Shaping a minibinder against FliS

A single histidine sits in the binding site, between a stretch of greasy side chains and a scattering of arginines. It belongs to our target, the flagellar secretion chaperone FliS from Gemmatimonadota, whose mostly helical site also offers small alanines and several acidic residues. Every structure and every change in binding here is computed, and none is measured.

Target sequence: MSYATQASTYREMEVLSASPGQLVVMLYDHLLVALRRTHIAMEAHNPELRSSHLDRARLVITELLATLDREAGGEVAENLSALYTFFFTELVDLGLHPDVVRLGRVTAMVTDLRDAFAQASGVGLQSVAS

Starting minibinder, 92 residues: MNNYKKLLKKYFGINPTSEDDLVDFILQFFGAHTNSPDFLDNFEEYFKEKFSDFSKEEIEEIFKKAKEKKSKYSEELTKSQRKFLLRFYKNN

Backbone model:
């Protein structure tokens, strides 16, 4: 069994056992991983990898947008919808015009949102504060 | 709790005028993605620990009202996210 296959099995088990709050944090974490990989691809001047990682980032944003509960989330859900739309459009433009500063601002915003959801899902600030 | 106040102001332009108002916006924030009874129970205990200015009874009443505002889409949305993440791992 390869290390890649073993890691995939552990991650599938994590998803299958995850609570609703943990799933949301996982979505944000995958978005952050994709954004970090985009940054690395920009520094390496690799447009194919940059495009690939931005595609994955936009897929996660689309899932976050599509799974907003507008009934329970009210006004804040509408604000999150606008914010996710802003992230999506920024990442489209970053595919055309690489800019590590703009990417960093999106990354910081996503981190803030991730940390807020993590506090209540049992992940806590301890895992983030290091 | 300071983290939620900063988030509401910075990203949503919301500056709550009371602790009841702040709690309502925080519940909307989590309700946007995680409106499950188990999550709300865990978050209620977290709130009792972090909102020392509220009595336990006040917090319990607030969360009782939030739990009564049940979304009919919650299970479908959680199922969608789980399915997405399972596919996401296979493609990576």
């Amino acid at each position: 069994m390869s290390y890649a296959t073993q890691a995939s099995t552990y991650r599938e088990m994590e998803v299958l056992s995850a609570s609703p709050g943990q799933l949301v944090v996982m979505l944000y974490d995958h978005l952050l991983v994709a954004l970090r990989r985009t940054h690395i691809a920009m520094e390496a001047h690799n447009p194919e990898l940059r495009s690939s990682h931005l595609d994955r980032a936009r897929l996660v944003i689309t899932e976050l947008l599509a799974t907003l509960d507008r009934e329970a989330g009210g006004e804040v859900a509408e604000n999150l919808s606008a914010l996710y739309t802003f992230f999506f459009t920024e990442l489209v433009d970053l595919g055309l015009h690489p800019d590590v500063v703009r990417l960093g601002r999106v990354t910081a915003m996503v981190t803030d949102l991730r940390d807020a959801f993590a506090q209540a899902s049992g992940v806590g600030l301890q895992s983030v504060a290091s | 709790m300071n983290n939620y106040k900063k988030l509401l102001k910075k990203y949503f332009g919301i500056n709550p005028t009371s602790e009841d108002d702040l709690v309502d916006f925080i519940l909307q924030f989590f309700g946007a993605h995680t409106n499950s009874p188990d999550f709300l129970d865990n978050f209620e205990e977290y709130f009792k620990e972090k909102f020392s200015d509220f009595s336990k009874e006040e917090i319990e009443e607030i969360f009782k009202k939030a739990k009564e505002k049940k979304s009919k889409y919650s299970e479908e949305l959680t199922k969608s996210q789980r399915k997405f993440l399972l596919r996401f791992y296979k493609n990576n």

Each mutant is built on the best design so far, which we call the reference, and compared with it. All swaps are in the binder.

1. Would p.Phe43Gly together with p.Lys69Arg make the binder better? Probably, yes, by the prediction. Phe43, in binder helix 3, rests on target Ala120, which glycine only grazes. Binder position 69, in helix 4, has no lasting contact as either lysine or arginine. Elsewhere, binder His33 gains packing on target Tyr84 and binder Asp38 a hydrogen bond to target Ser19, while some other contacts go. Removing the ring may let the binder settle differently, but neither swap can take the credit alone. Both are carried forward in the new reference.

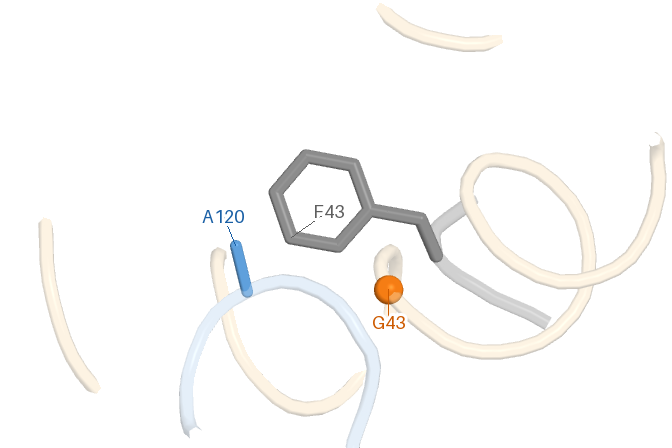
The p.Phe43Gly swap beside target Ala120, with the old side chain in gray, the new one in orange and the target in blue. Each close-up shows one of several predicted models, with close polar atoms joined by dashes; the discussion ignores those that don't recur across predictions.

2. Is p.Phe29Arg with p.Leu85Ile beneficial, detrimental or neutral? Detrimental, and the predicted loss is large. Phe29, in binder helix 2, lies against target Ala116, Phe117 and Ala120. Leu85, in helix 5, nestles among target Val15, Leu23, Met26 and Leu27. The mutant cannot be placed reliably on the target, so we have no new contacts to read. A charge on a nonpolar patch is a plausible cause, as is isoleucine's branching close to the backbone, and we cannot separate them. The reference stands.

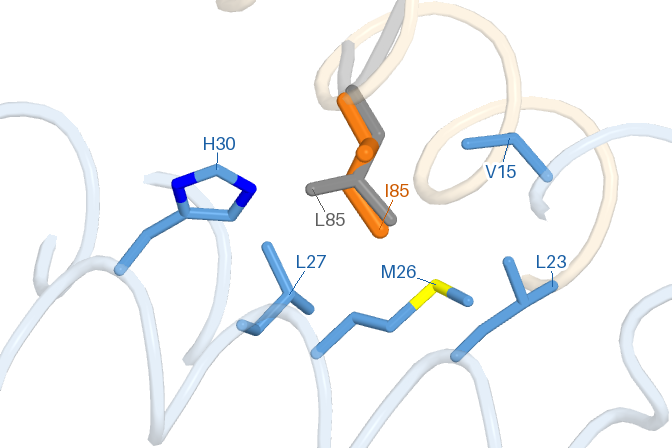
The p.Leu85Ile swap with target Val15, Leu23, Met26, Leu27 and His30.

3. Does p.Ser80His enhance affinity, reduce it or leave it alone? Predicted affinity stays about the same. Ser80, in binder helix 5, hydrogen-bonds to target Glu63. Histidine keeps that bond and also leans on target Thr67, while binder Gln28 loses its bond to the backbone of target Glu75. There seems to be room for a larger hydrogen-bond donor, but no reward for it. We keep serine.

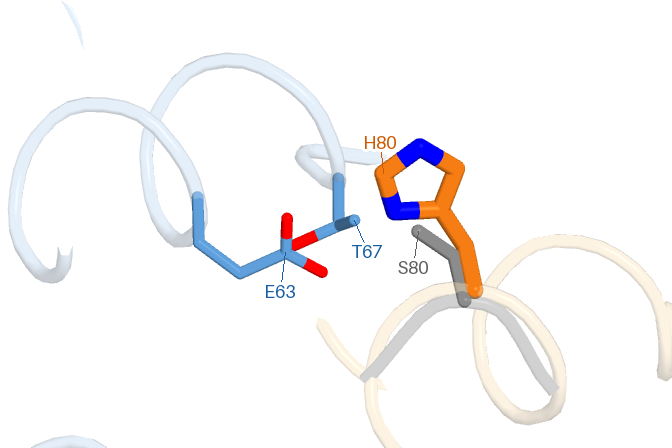
The p.Ser80His swap with target Glu63 and Thr67.

4. What does p.Leu77Phe do to complex formation? It is predicted to leave it essentially unaffected. Leu77, in binder helix 5, sits against target Thr67 and Asp69, and the ring extends this to target Leu68. Meanwhile, binder His33 loses its packing on target Tyr84, and binder Asp38 its bond to target Ser19. Gains and losses may simply cancel, and leucine stays.

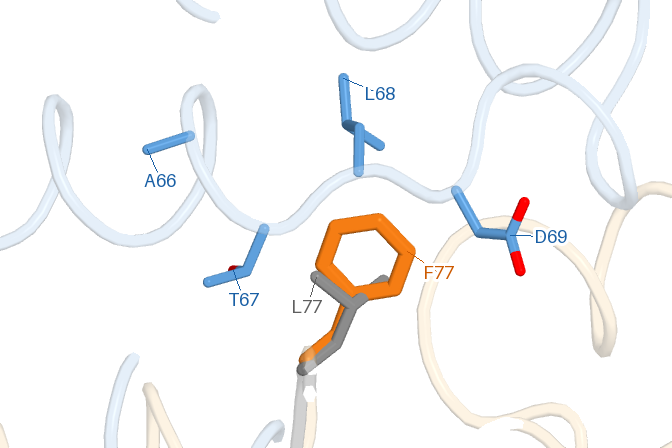
The p.Leu77Phe swap with target Ala66, Thr67, Leu68 and Asp69.

5. How does p.Phe84Pro fare against the reference? It fares far worse in the model. Phe84, in binder helix 5, covers target Leu27, Leu59, Val60 and Glu63, and with proline no trustworthy bound arrangement emerges. Proline removes the ring and also lacks the backbone NH that a helix needs. It probably both uncovers the patch and distorts a helix that carries much of the interface. We discard it.

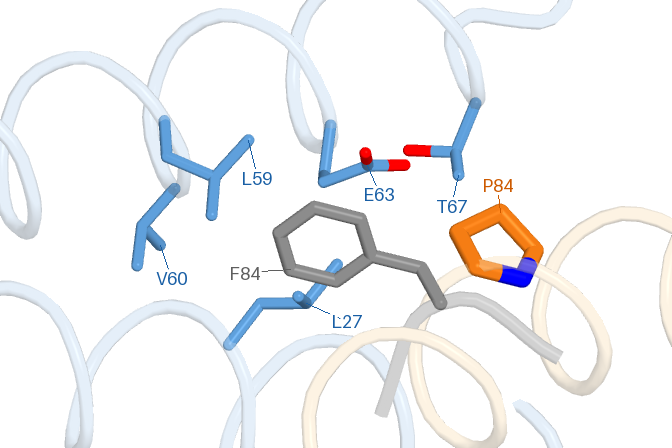
The p.Phe84Pro swap with target Leu27, Leu59, Val60, Glu63 and Thr67.

6. Do p.Ile14Val and p.Phe29His give a better or a worse binder? A worse binder, as computed. Ile14, in a binder loop, just brushes target Val76, and the shorter valine loses touch. His29 still meets target Phe117 and Ala120 but lets go of Ala116. Next door, binder Gln28 loses its bonds to the backbone of target Glu75 and Val76. Both arginine and histidine at position 29 fit the idea that this patch prefers a nonpolar ring, though each came with another swap. Neither change is kept.

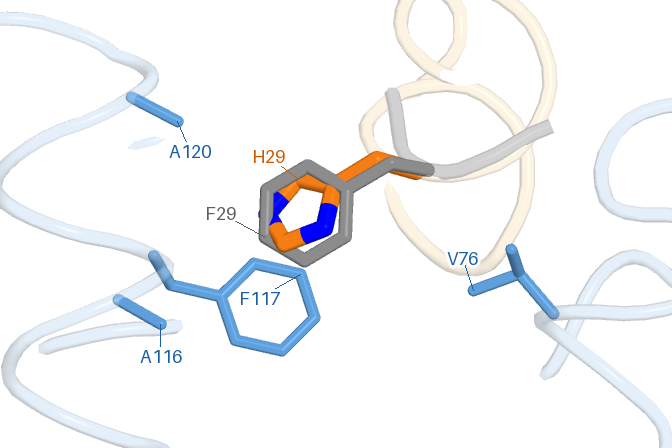
The p.Phe29His swap with target Val76, Ala116, Phe117 and Ala120.

7. Would p.Phe84Asp make the binder better? Probably not; the prediction looks worse. Aspartate gives up the ring's contacts with target Leu27, Leu59 and Val60, and puts its negative charge beside target Glu63. Lost hydrophobic burial and repulsion are the likely costs. Proline did more harm here, perhaps because it also disturbs the backbone. Binder Phe84 remains.

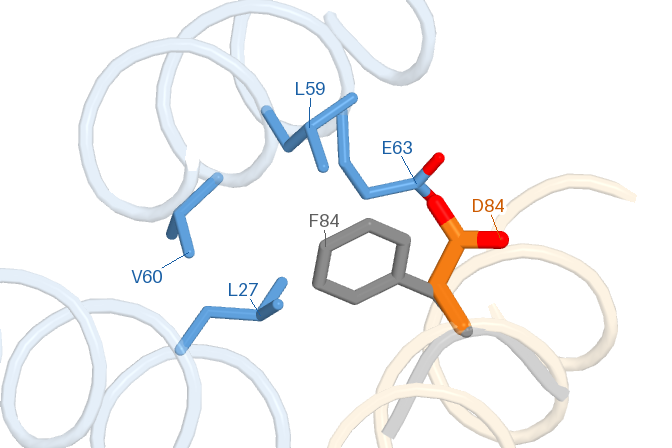
The p.Phe84Asp swap with target Leu27, Leu59, Val60 and Glu63.

8. Which label suits p.Tyr46Phe: beneficial, detrimental or neutral? Beneficial, according to the model. In the reference, Tyr46 of binder helix 3 lies against target Gln119. Without the hydroxyl, the ring touches target Ala120 as well. Far away, the backbone of binder Asn91 gains a hydrogen bond to target Arg56, while binder Gln28 and Asp38 lose their bonds to target Glu75 and Ser19. A wholly nonpolar ring plausibly suits alanine's methyl group, with no hydroxyl to strip of water. This mutant becomes the reference.

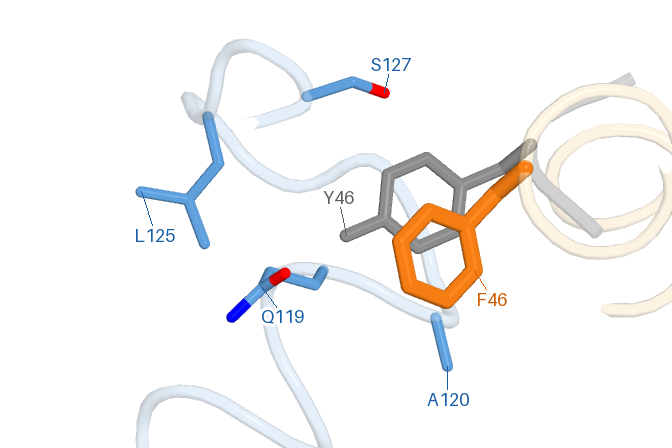
The p.Tyr46Phe swap with target Gln119, Ala120, Leu125 and Ser127.

9. Is p.Leu7Phe with p.Tyr89Phe affinity-enhancing, affinity-reducing or affinity-neutral? Affinity-reducing, in the prediction. In binder helix 1, Phe7 keeps leucine's contacts with target Asp112 and Ala116 and adds Leu113. In helix 5, Phe89 still lies on target Arg11, Val15 and His30, but cannot make tyrosine's hydrogen bond to His30. Unlike the hydroxyl we just removed at position 46, this one has a partner on the target. Its loss may explain the result, although the bulkier Phe7 could contribute. Both swaps are dropped.

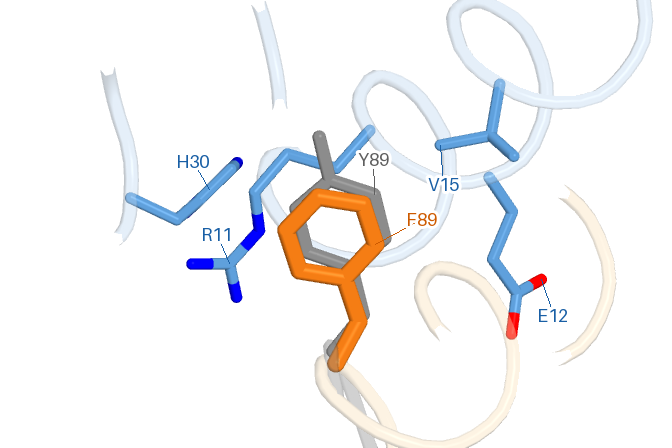
The p.Tyr89Phe swap with target Arg11, Glu12, Val15 and His30.

10. How does p.Ala32Gly affect complex formation? Complex formation is predicted to be disfavoured. Ala32, in binder helix 2, makes a backbone-to-backbone hydrogen bond with target Asp69 and sets its methyl against target Ala77. Glycine keeps the bond and loses the packing. Binder residues 34, 38 and 39 pick up contacts, but the backbones of binder Phe88 and Asn91 release target Arg56. The methyl probably both fills a small space and steadies the helix, so we retain alanine.

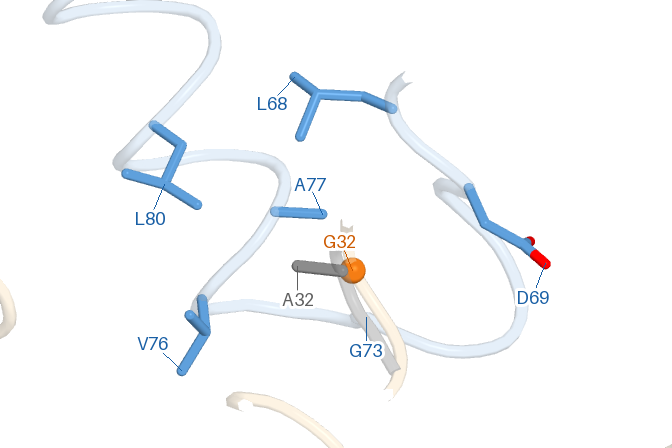
The p.Ala32Gly swap with target Leu68, Asp69, Gly73, Val76, Ala77 and Leu80.

11. How does the mutant with p.Asn2Ile and p.Phe39Glu compare with the reference? It is predicted to fare worse. Neither original residue holds the target steadily in the reference. Ile2, near the binder's N-terminus, now reaches target Ala116 and Gln119, and Glu39, in helix 3, hydrogen-bonds to target Ser19 and the backbone of Gly21. Binder Leu85 slips off target His30, but the contacts hardly explain the loss. Perhaps Phe39 supports the binder's own fold. The reference is unchanged.

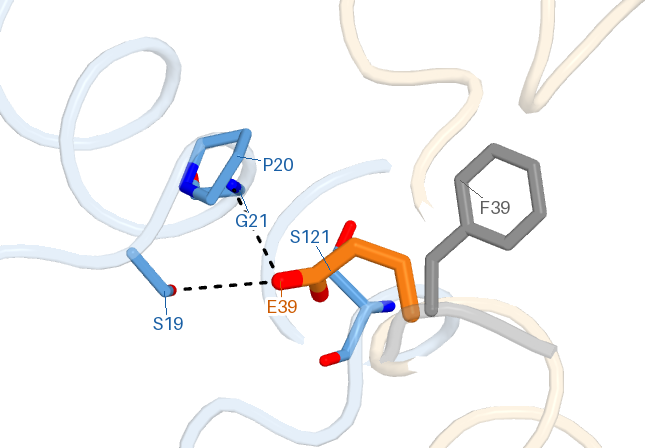
The p.Phe39Glu swap with target Ser19, Pro20, Gly21 and Ser121.

12. Do p.Ser80Glu and p.Tyr89Phe make a better binder or a worse one? A worse one, the model says. Binder Glu80 touches target Glu63 and Thr67, but replaces serine's hydrogen bond to Glu63 with a meeting of like charges. Binder Phe89 again lacks the bond to target His30. The backbone bonds from binder Gln81 to target Glu63 and from binder Asn91 to target Arg56 also go. Since the larger histidine was tolerated at position 80, charge is a likelier problem than size, though either swap could be responsible. We keep neither.

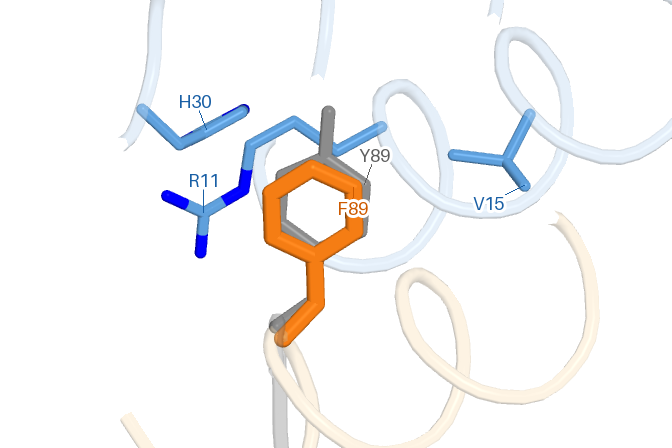
The p.Tyr89Phe swap with target Arg11, Val15 and His30.

13. Would p.Glu76Lys with p.Tyr89Phe improve the binder? Probably not; the computed result is worse. Position 76, in binder helix 5, stays clear of the target with either charge, while Phe89 keeps its packing and forfeits the bond to target His30. Every mutant with Phe89 has lost ground, which points toward the hydroxyl. Still, that swap is never tested alone, and a charge reversal can act without touching. The reference holds.

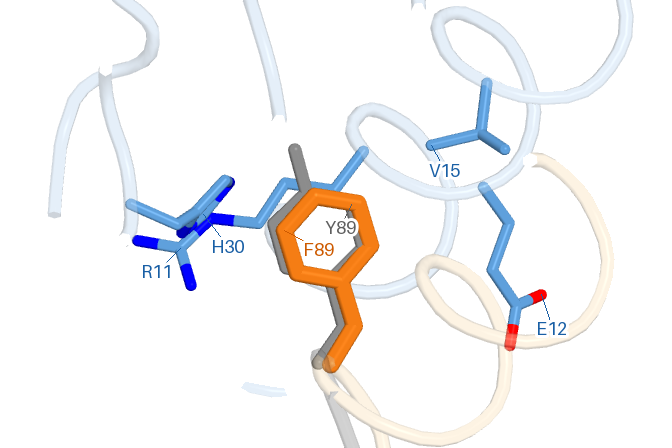
The p.Tyr89Phe swap with target Arg11, Glu12, Val15 and His30.

14. Should we call p.Lys10Glu with p.Tyr73Leu beneficial, detrimental or neutral? Detrimental, by a wide predicted margin. Lys10, in binder helix 1, forms a salt bridge with target Asp112, whereas glutamate finds no stable partner. In a binder loop, Tyr73 has no regular target contact, and leucine only skims target Asp69. Binder Tyr11 also leaves target Leu113, and binder Phe29 shifts from target Ala120 to Val76. The broken salt bridge is the obvious suspect, but losing Tyr73 might unsettle the fold too. Both swaps are set aside.

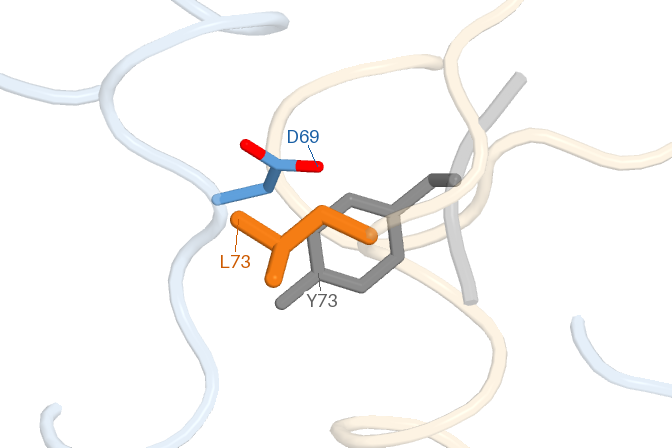
The p.Tyr73Leu swap with target Asp69.

15. Does p.Gln81Met with p.Leu85Tyr raise affinity, lower it or leave it unchanged? It lowers the predicted affinity. In binder helix 5, Met81 adds packing on target Leu23 and Val24, but loses glutamine's hydrogen bond to target Thr67 and the backbone bond to Glu63. Tyr85 keeps leucine's neighbours and bonds to the backbone of target Leu23, Met26 and Leu27. Binder Thr78 and Leu86 lose hold of target Pro20 and Val15, respectively. The larger ring may crowd the pocket, or glutamine's polar links may be worth more than the added packing. Neither swap goes forward.

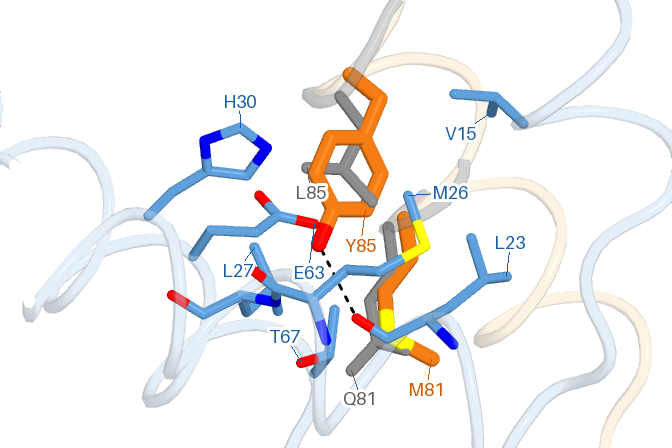
The p.Leu85Tyr and p.Gln81Met swaps with target Val15, Leu23, Met26, Leu27, His30, Glu63 and Thr67.

16. What does p.Leu77Phe do to complex formation now that the binder carries Phe46? Again, it is predicted to make little difference. The ring adds target Leu68 to leucine's contacts with Thr67 and Asp69, and binder Thr34 gains target Val24. This time nothing is lost elsewhere, so cancellation cannot be the whole story. Extra bulk on this partly polar stretch seems to be worth little, and leucine stays.

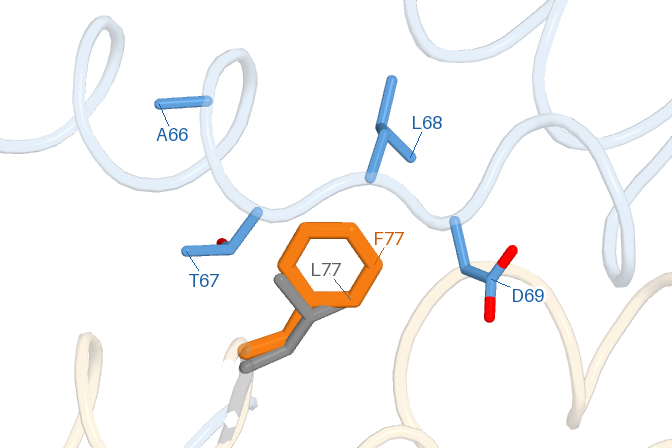
The p.Leu77Phe swap with target Ala66, Thr67, Leu68 and Asp69.

The best design overall is mutant 8, carrying p.Phe43Gly, p.Tyr46Phe and p.Lys69Arg. It is predicted to bind far better than the start, and its interface is modelled with confidence.

Final sequence: MNNYKKLLKKYFGINPTSEDDLVDFILQFFGAHTNSPDFLDNGEEFFKEKFSDFSKEEIEEIFKKAKERKSKYSEELTKSQRKFLLRFYKNN

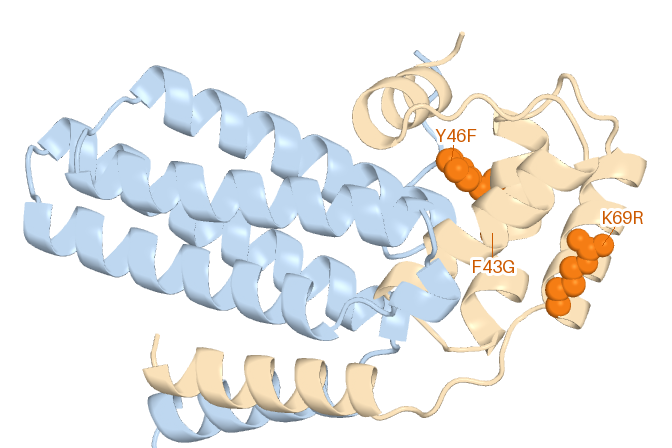
The whole final complex, with the target in pale blue, the binder in pale orange and the side chains that differ from the start as orange spheres.

So what does this target want? The predictions favour nonpolar side chains on its greasy patches: binder Phe84 over target Leu27, Leu59 and Val60, binder Phe46 by target Gln119 and Ala120, and the small methyl of binder Ala32 against target Ala77. Paired swaps suggest, less firmly, keeping binder Phe29 on target Phe117 and binder Leu85 in the pocket around target Leu23. Binder Tyr11, Phe12, His33, Arg82 and Phe88 also carry the modelled interface, but go untested.

Among polar contacts, again on evidence from paired swaps, the predictions favour a positive binder residue 10 for target Asp112, the hydroxyl of binder Tyr89 for target His30, and binder Gln81 for target Thr67. Binder position 80 accepts serine or histidine, and position 77 leucine or phenylalanine. Gly43 and Arg69 in the binder are supported only as a pair.

The predictions argue against acids facing target Glu63 or Asp112, polar groups on the greasy patches, proline at binder position 84 and glycine at 32. They also warn against adding contacts for their own sake, since several mutants gain new ones and fare no better.